# Substitutions in a minibinder against a Leuconostoc hydrolase

The binder covers a surface of a Leuconostoc hydrolase made of helices and neighbouring loops, where aromatic side chains lie among charged, mostly acidic ones.

Target sequence: MIMKLKQADLLFVKNGHSDLDEGIAESTGNFVHVAILADEENVIHATADSGVCLQSLQLFLEKNKSADVYRTNVKNTKRIIINAKTHLGKPYNFSFQPGTNSFYCSQFVVTAFEDFVKFSEQPMFFGDRRKQISDFWAAYYKELNEPVPVNVLGTNPNDMSHDPQLHYVGKIDL

Starting minibinder, 78 residues: SKTEEKLKKFLEEVKEEKKKVKDPEETKKLKEESIEKLKKKFPELSEEQIKRAISIIRAILFVHMLKQLAKKVWKKYN

A model of the two together, with the target as the first chain:
């Protein structure tokens, strides 16, 4: 790898074949996860299995094979990482509802950057090409015993990657 | 229809079978087995009907797995 990464770079991951990945990709598109580069060797991100955690960049790339890297124009990247680290150990937000002291992946990014970047939010989409609510999400929320939050503002990695405040830096892999 | 009633019962059986499975890897195995069993038991299903049923199985078993992972994370930090 010859591309130079910078603190607070956003690492976007394509469909990794998990059941959640397939459900997300069906509804929102190519990217299913996003992580923040904390330093030269580590990412910080909200994951389904560990909540908000630090993970070595090497392990992150081993698990995900590659990542597409996007960058903001923010100069004070140290503050972004300080903000992010205040949430270490908080659980993953499986309902995708706001206000639960928990985070899904792109929600964590919005929060970590909130003093510097206002990422666009929009009513979350849980459909596919044929239905307003996909069979996956209908069954998902039925098993949670919760309504599908279709009128709730949120983000997803795919929409975030298109935010005009980001510019593409390149792809990294092992 | 009679096929739709059988499919609904099959999906309810998957919901019951998951209760016996406490481990993410066993949940993954149950998923693969349930999808394969679906295809064998219901060869008459259209491609769209099979896709729908697979999506439902995936969601059921993913939520089961995330509940087990959430318990592990909760215990670790509480």
């Amino acid at each position: 790898m010859i591309m130079k990464l910078k603190q607070a770079d956003l690492l976007f991951v394509k469909n990794g074949h998990s059941d959640l990945d397939e459900g997300i990709a069906e509804s929102t598109g190519n990217f299913v996860h996003v992580a923040i580069l904390a330093d030269e060797e580590n990412v910080i991100h909200a994951t389904a299995d560990s909540g908000v955690c630090l993970q070595s960049l090497q392990l992150f790339l081993e698990k995900n094979k590659s990542a597409d890297v996007y960058r903001t124009n923010v100069k004070n990247t140290k503050r972004i990482i300080i903000n992010a680290k205040t949430h270490l150990g908080k659980p993953y937000n499986f309902s995708f509802q706001p206000g639960t002291n928990s985070f899904y992946c792109s929600q964590f990014v919005v929060t970590a950057f909130e003093d510097f970047v206002k990422f666009s939010e929009q009513p979350m989409f849980f459909g596919d090409r044929r239905k307003q609510i996909s069979d996956f999400w209908a069954a998902y929320y039925k098993e949670l015993n919760e309504p599908v939050p279709v009128n709730v503002l949120g983000t997803n990695p795919n929409d975030m990657s298109h935010d005009p405040q980001l510019h593409y830096v390149g792809k990294i892999d092992l | 229809s009679k096929t739709e009633e059988k499919l609904k019962k099959f999906l309810e059986e998957v919901k019951e079978e998951k209760k016996k499975v406490k481990d993410p890897e066993e949940t993954k195995k149950l998923k693969e087995e349930s999808i394969e069993k679906l295809k064998k038991k219901f060869p008459e299903l259209s491609e769209e009907q099979i896709k729908r049923a697979i999506s439902i199985i995936r969601a059921i078993l993913f939520v089961h797995m995330l509940k087990q992972l959430a318990k592990k994370v909760w215990k670790k930090y509480n």

All structures and binding outcomes here are computed predictions, not experimental measurements.

The binder's third helix lays A59, F62, V63 and L66 against a hydrophobic patch formed by target L20, F94, F136, A139, Y140 and L144. Around it, salt bridges join binder K15 and K18 to target E143, binder K31 and R58 to target D19, and binder R52 to target D135. Each variant is made from, and compared with, the best design so far, called the template.

## V63W

Think of V63W as a predicted downgrade to binding. In helix 3, valine rests against target Y140, E143 and L144. Tryptophan keeps these partners, reaches target F94 and hydrogen-bonds to the Y140 backbone, but binder K15 and K67 lose their polar links to target E143, and binder F62 leaves target D19. The large ring may unsettle its neighbours.

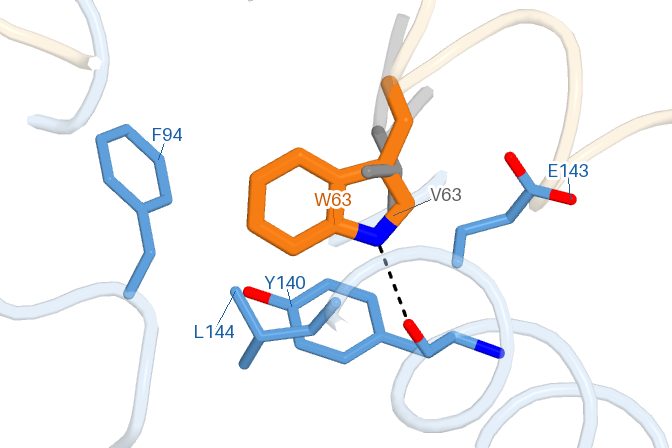
V63W with target F94, Y140, E143 and L144; the old side chain is gray, the new one orange and target residues blue. In every panel, a dashed line is a polar contact in that particular model; the text counts only contacts that most of the models share.

## Y77F

The expected consequence of Y77F is preserved binding. Near the end of helix 3, tyrosine only grazes target G89, and phenylalanine makes no lasting contact, so the hydroxyl appears dispensable. The template stays unchanged.

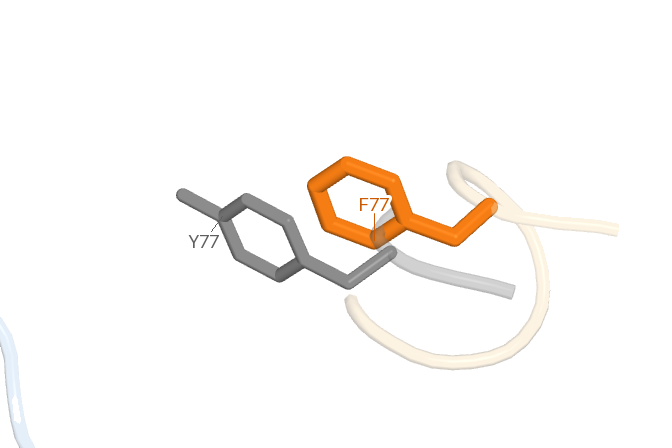
Y77F, with the old binder laid onto the new pose and no target residue close enough to draw.

## K31M

In this model, K31M appears to leave the binder worse at binding the target. The helix 2 lysine lies against target D19 in a salt bridge, whereas uncharged methionine finds no stable partner. Binder R58 also loses its packing against D19. A new contact between binder V73 and target S50 apparently cannot compensate.

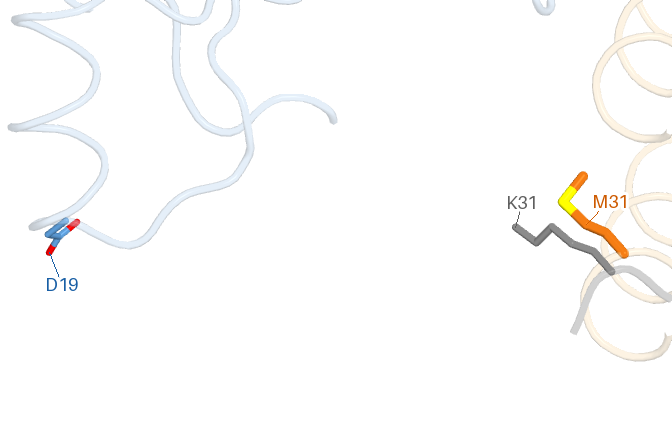
K31M with target D19.

## R52K/V63A

The R52K/V63A variant, set against the template, is predicted to be a weaker binder. Lysine 52 in helix 3 still touches target D135 but lacks arginine's salt bridge, while alanine 63 no longer reaches target L144. Either loss could matter, as could the rearranged contacts around target E143.

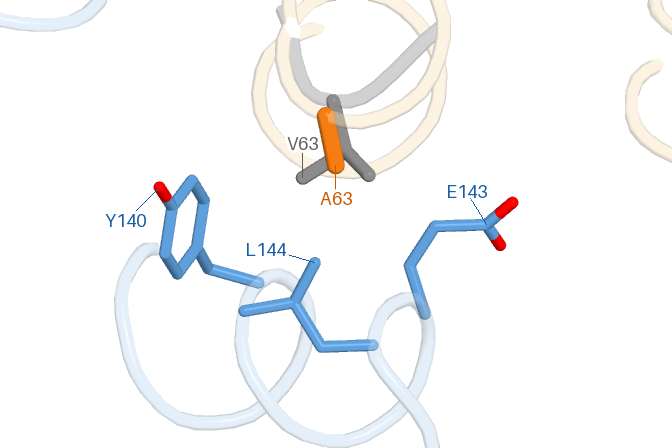
V63A with target Y140, E143 and L144.

## I60V/V63S

Carrying I60V/V63S, the binder is expected to bind far worse than the template. Binder I60 originally leans on target E143, one helical turn from V63. The variant cannot be placed reliably, so its contacts are unknown. Shortening both side chains and making one polar plausibly erodes the hydrophobic face.

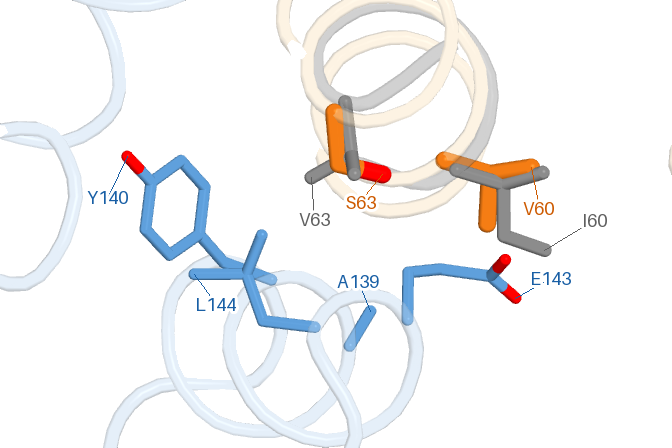
I60V/V63S with target A139, Y140, E143 and L144.

## K51L/I60A

Think of K51L/I60A as a large downgrade to modelled binding. Again, no trustworthy arrangement of the complex emerges. Binder K51 in helix 3 has no persistent target partner, which casts suspicion on trimming I60 beside target E143, although the two effects cannot be separated.

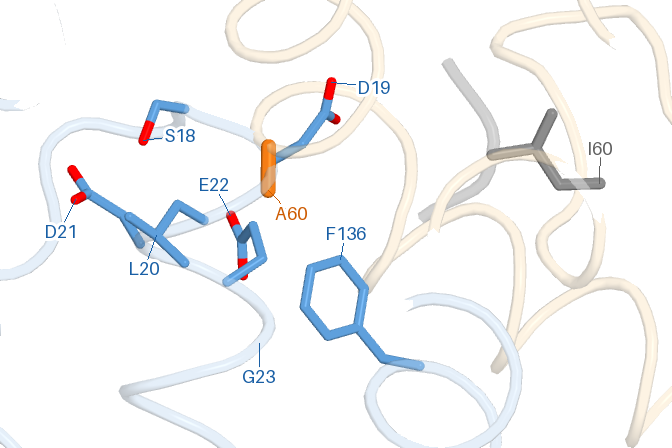
I60A, with the variant laid onto the earlier design's pose, and target S18, D19, L20, D21, E22, G23 and F136.

## K15R/Y77N

The predicted consequence of K15R/Y77N is strengthened binding. In helix 1, arginine keeps the salt bridge to target E143 and adds packing against target K142, despite their like charges. Asparagine 77 gives up tyrosine's faint touch on target G89. Arginine's broader tip may explain the gain, but neither substitution is tested alone. Both enter the template.

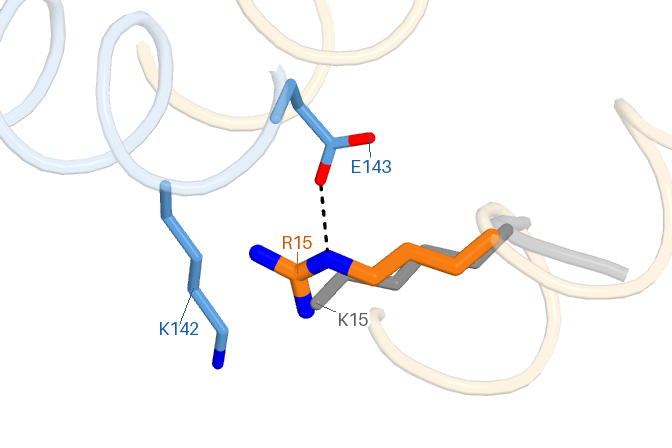
K15R with target K142 and E143.

## L66A

In this model, L66A appears to make the binder better at binding the target. Alanine, like leucine, touches target F94. Binder F62 now meets that ring too, V73 reaches target S50, and N77 hydrogen-bonds to the backbone of target G89. The smaller side chain probably lets helix 3 settle closer, and it is carried forward.

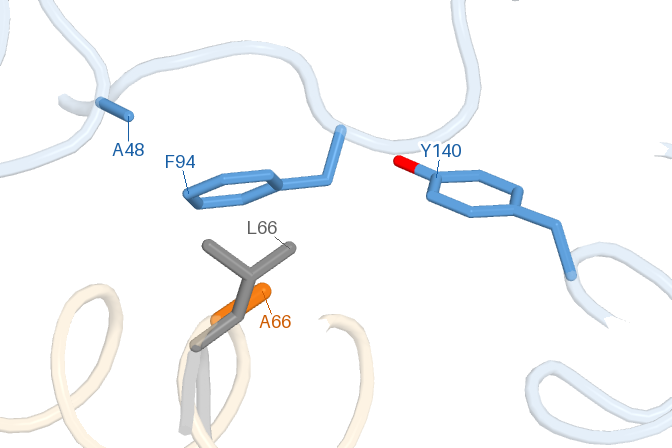
L66A with target A48, F94 and Y140.

## R58Y/I60N

Set against the template, R58Y/I60N is computed to be a much weaker binder. Tyrosine 58 in helix 3 lies against target D19 and F136 but forfeits arginine's salt bridges to target D19 and E22. Asparagine 60 still touches target E143, though with a polar group replacing a hydrophobic one. Both substitutions may contribute.

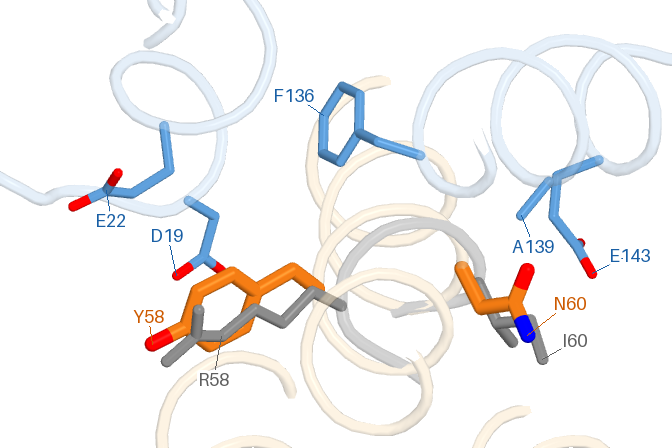
R58Y/I60N with target D19, E22, F136, A139 and E143.

## I60N/L69V

With I60N/L69V, the binder is predicted to bind far worse than the template. Position 60 still meets target E143, and position 69, further along helix 3, still meets target D49, so the contacts do not explain the drop. Both new residues generally favor helices less than those they replace, which may play a part.

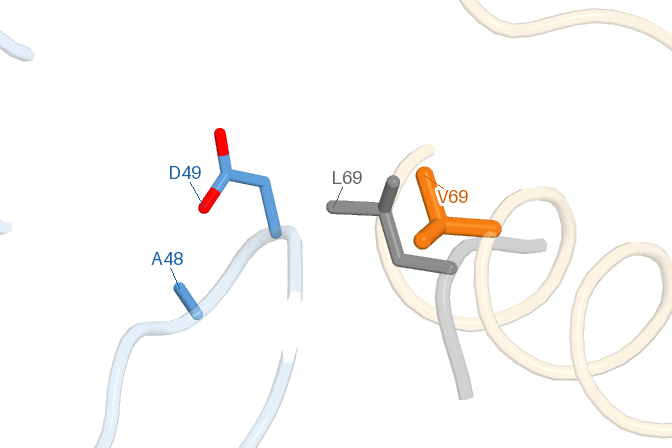
L69V with target A48 and D49.

## L69Y/A70Q

Think of L69Y/A70Q as a predicted upgrade to binding. Where leucine touches only target D49, tyrosine spans target A48, D49 and F94. Glutamine rests against F94, which alanine merely brushes. This wider coverage seems to outweigh a lost hydrogen bond from binder K67 to the target E143 backbone. The pair joins the template.

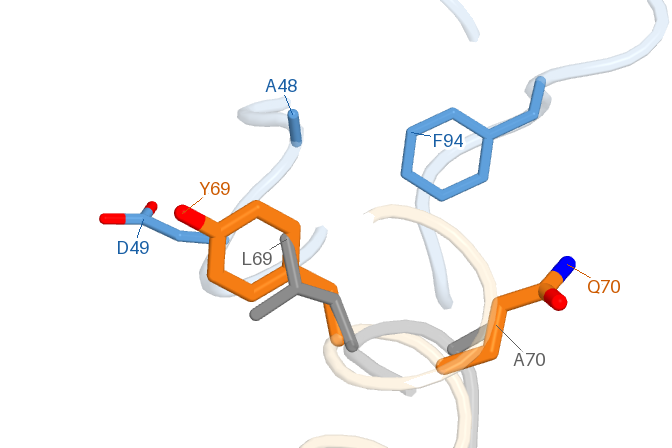
L69Y/A70Q with target A48, D49 and F94.

## A66L/Y69L

The modelled consequence of A66L/Y69L is weakened binding. Leucine 66 retains contact with target F94, but leucine 69 loses target A48 and F94, keeping only D49. Although binder K67 regains its hydrogen bond, the result suggests that Q70 cannot sustain the template's advantage with both leucines restored.

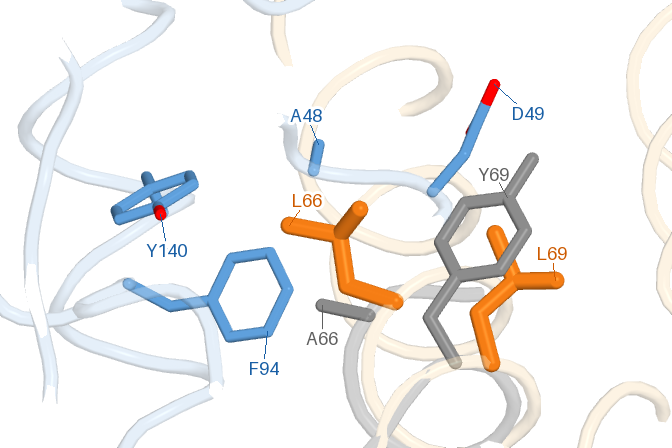
A66L/Y69L with target A48, D49, F94 and Y140.

## A66L

In this model, A66L alone appears to leave the binder far worse at binding the target. Leucine touches target Y140 as well as F94, yet binder F62 loses target F94, Y69 loses target A48, and V73 loses target P91. The extra bulk probably props the helix away. The penalty exceeds that of A66L/Y69L, suggesting that leucine 66 and tyrosine 69 compete for space.

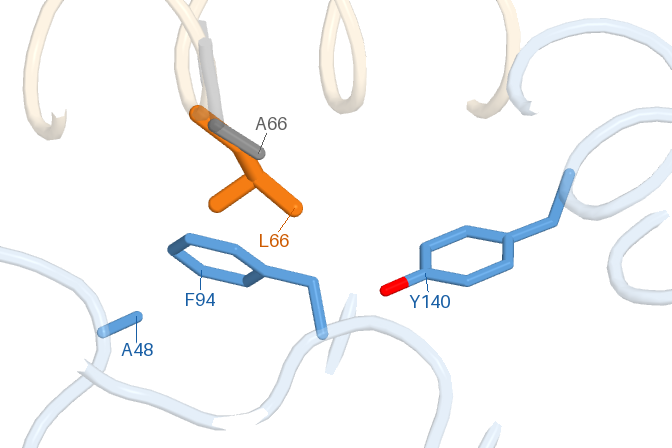
A66L with target A48, F94 and Y140.

## I56V

The I56V variant, set against the template, is predicted to be an equivalent binder. Either side chain reaches from helix 3 to target A139, so isoleucine's extra carbon seems to add little. The template keeps I56.

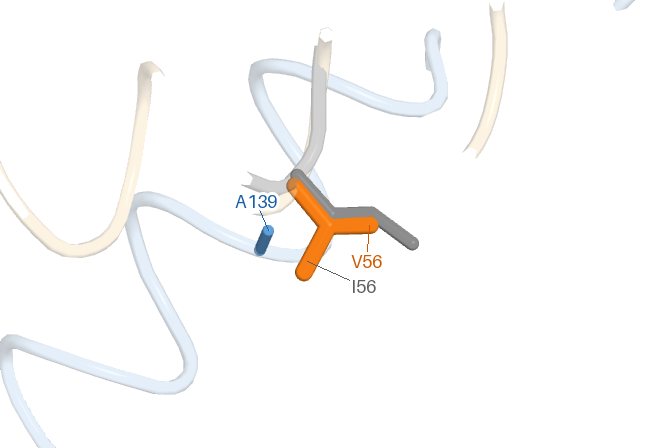
I56V with target A139.

## S55Y/I60N

Carrying S55Y/I60N, the binder is expected to bind much worse than the template. Tyrosine 55 in helix 3 keeps serine's contacts with target D135 and F136 and adds a hydrogen bond to target E26, while asparagine 60 stays against target E143. These contacts leave the loss unexplained. Every variant containing I60N fares very poorly, which implicates it without isolating it.

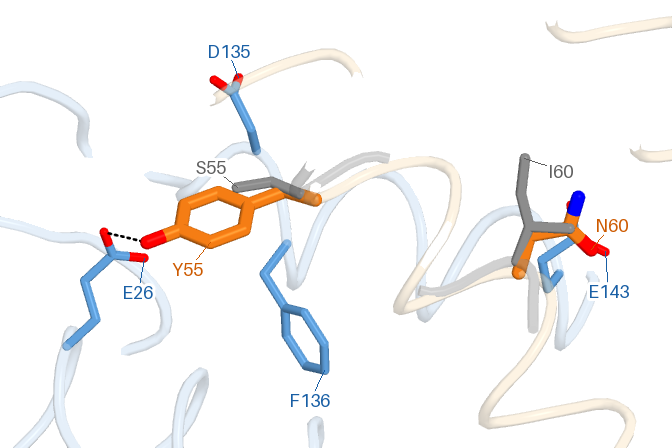
S55Y/I60N with target E26, D135, F136 and E143.

## K18I/R58K

Think of K18I/R58K as a downgrade to predicted binding. Isoleucine 18 removes a salt bridge from helix 1 to target E143. Lysine 58 still pairs with target E22 and touches D19, but loses arginine's salt bridge and backbone hydrogen bond to D19, along with its packing against target E22 and F136. Binder Y69 and V73 also shed contacts. Either substitution could be responsible, and neither is kept.

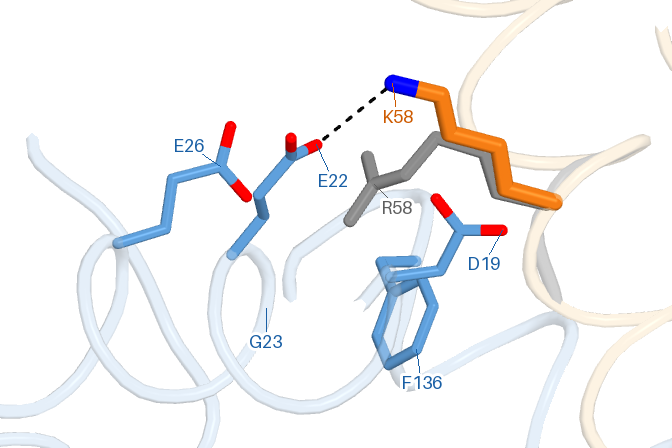
R58K with target D19, E22, G23, E26 and F136.

## K15R/L66A/L69Y/A70Q/Y77N

The best design overall carries these five substitutions. It is predicted to bind far better than the starting design, with a confidently modelled interface.

Final sequence: SKTEEKLKKFLEEVREEKKKVKDPEETKKLKEESIEKLKKKFPELSEEQIKRAISIIRAILFVHMAKQYQKKVWKKNN

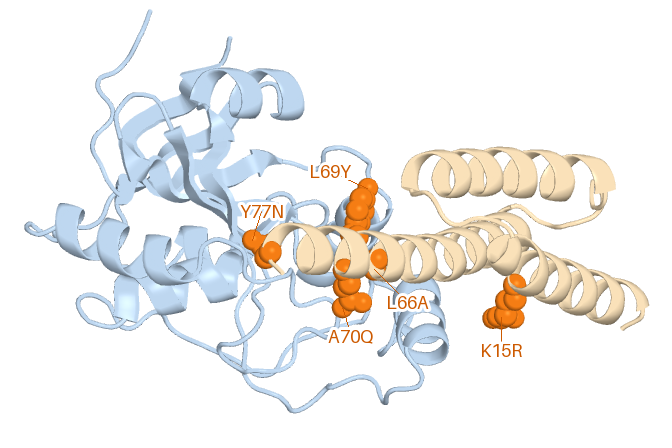
The whole final complex, with the target pale blue, the binder pale orange and side chains that differ from the start as orange spheres.

The predictions favor a binder whose third helix presents a closely fitted hydrophobic face, with A59, F62 and V63 gathered around target Y140 and I60 against target E143. Size matters: valine suits position 63, and alanine suits position 66, beside target F94. Beyond that alanine, the larger pair Y69 and Q70 is favored, covering target A48, D49 and F94 between them.

Around this core, the predictions favor positive side chains facing the target's acids: binder K31 at target D19, R58 at target D19 and E22, R52 at target D135, and R15 and K18 at target E143. Positions 56 and 77 tolerate the conservative substitutions tried. The clearest things to avoid are tryptophan at 63, leucine at 66 and loss of the charge at 31. Smaller or polar residues at 60 and 63, and replacements for R58, also look unfavorable, although that evidence comes only from paired substitutions.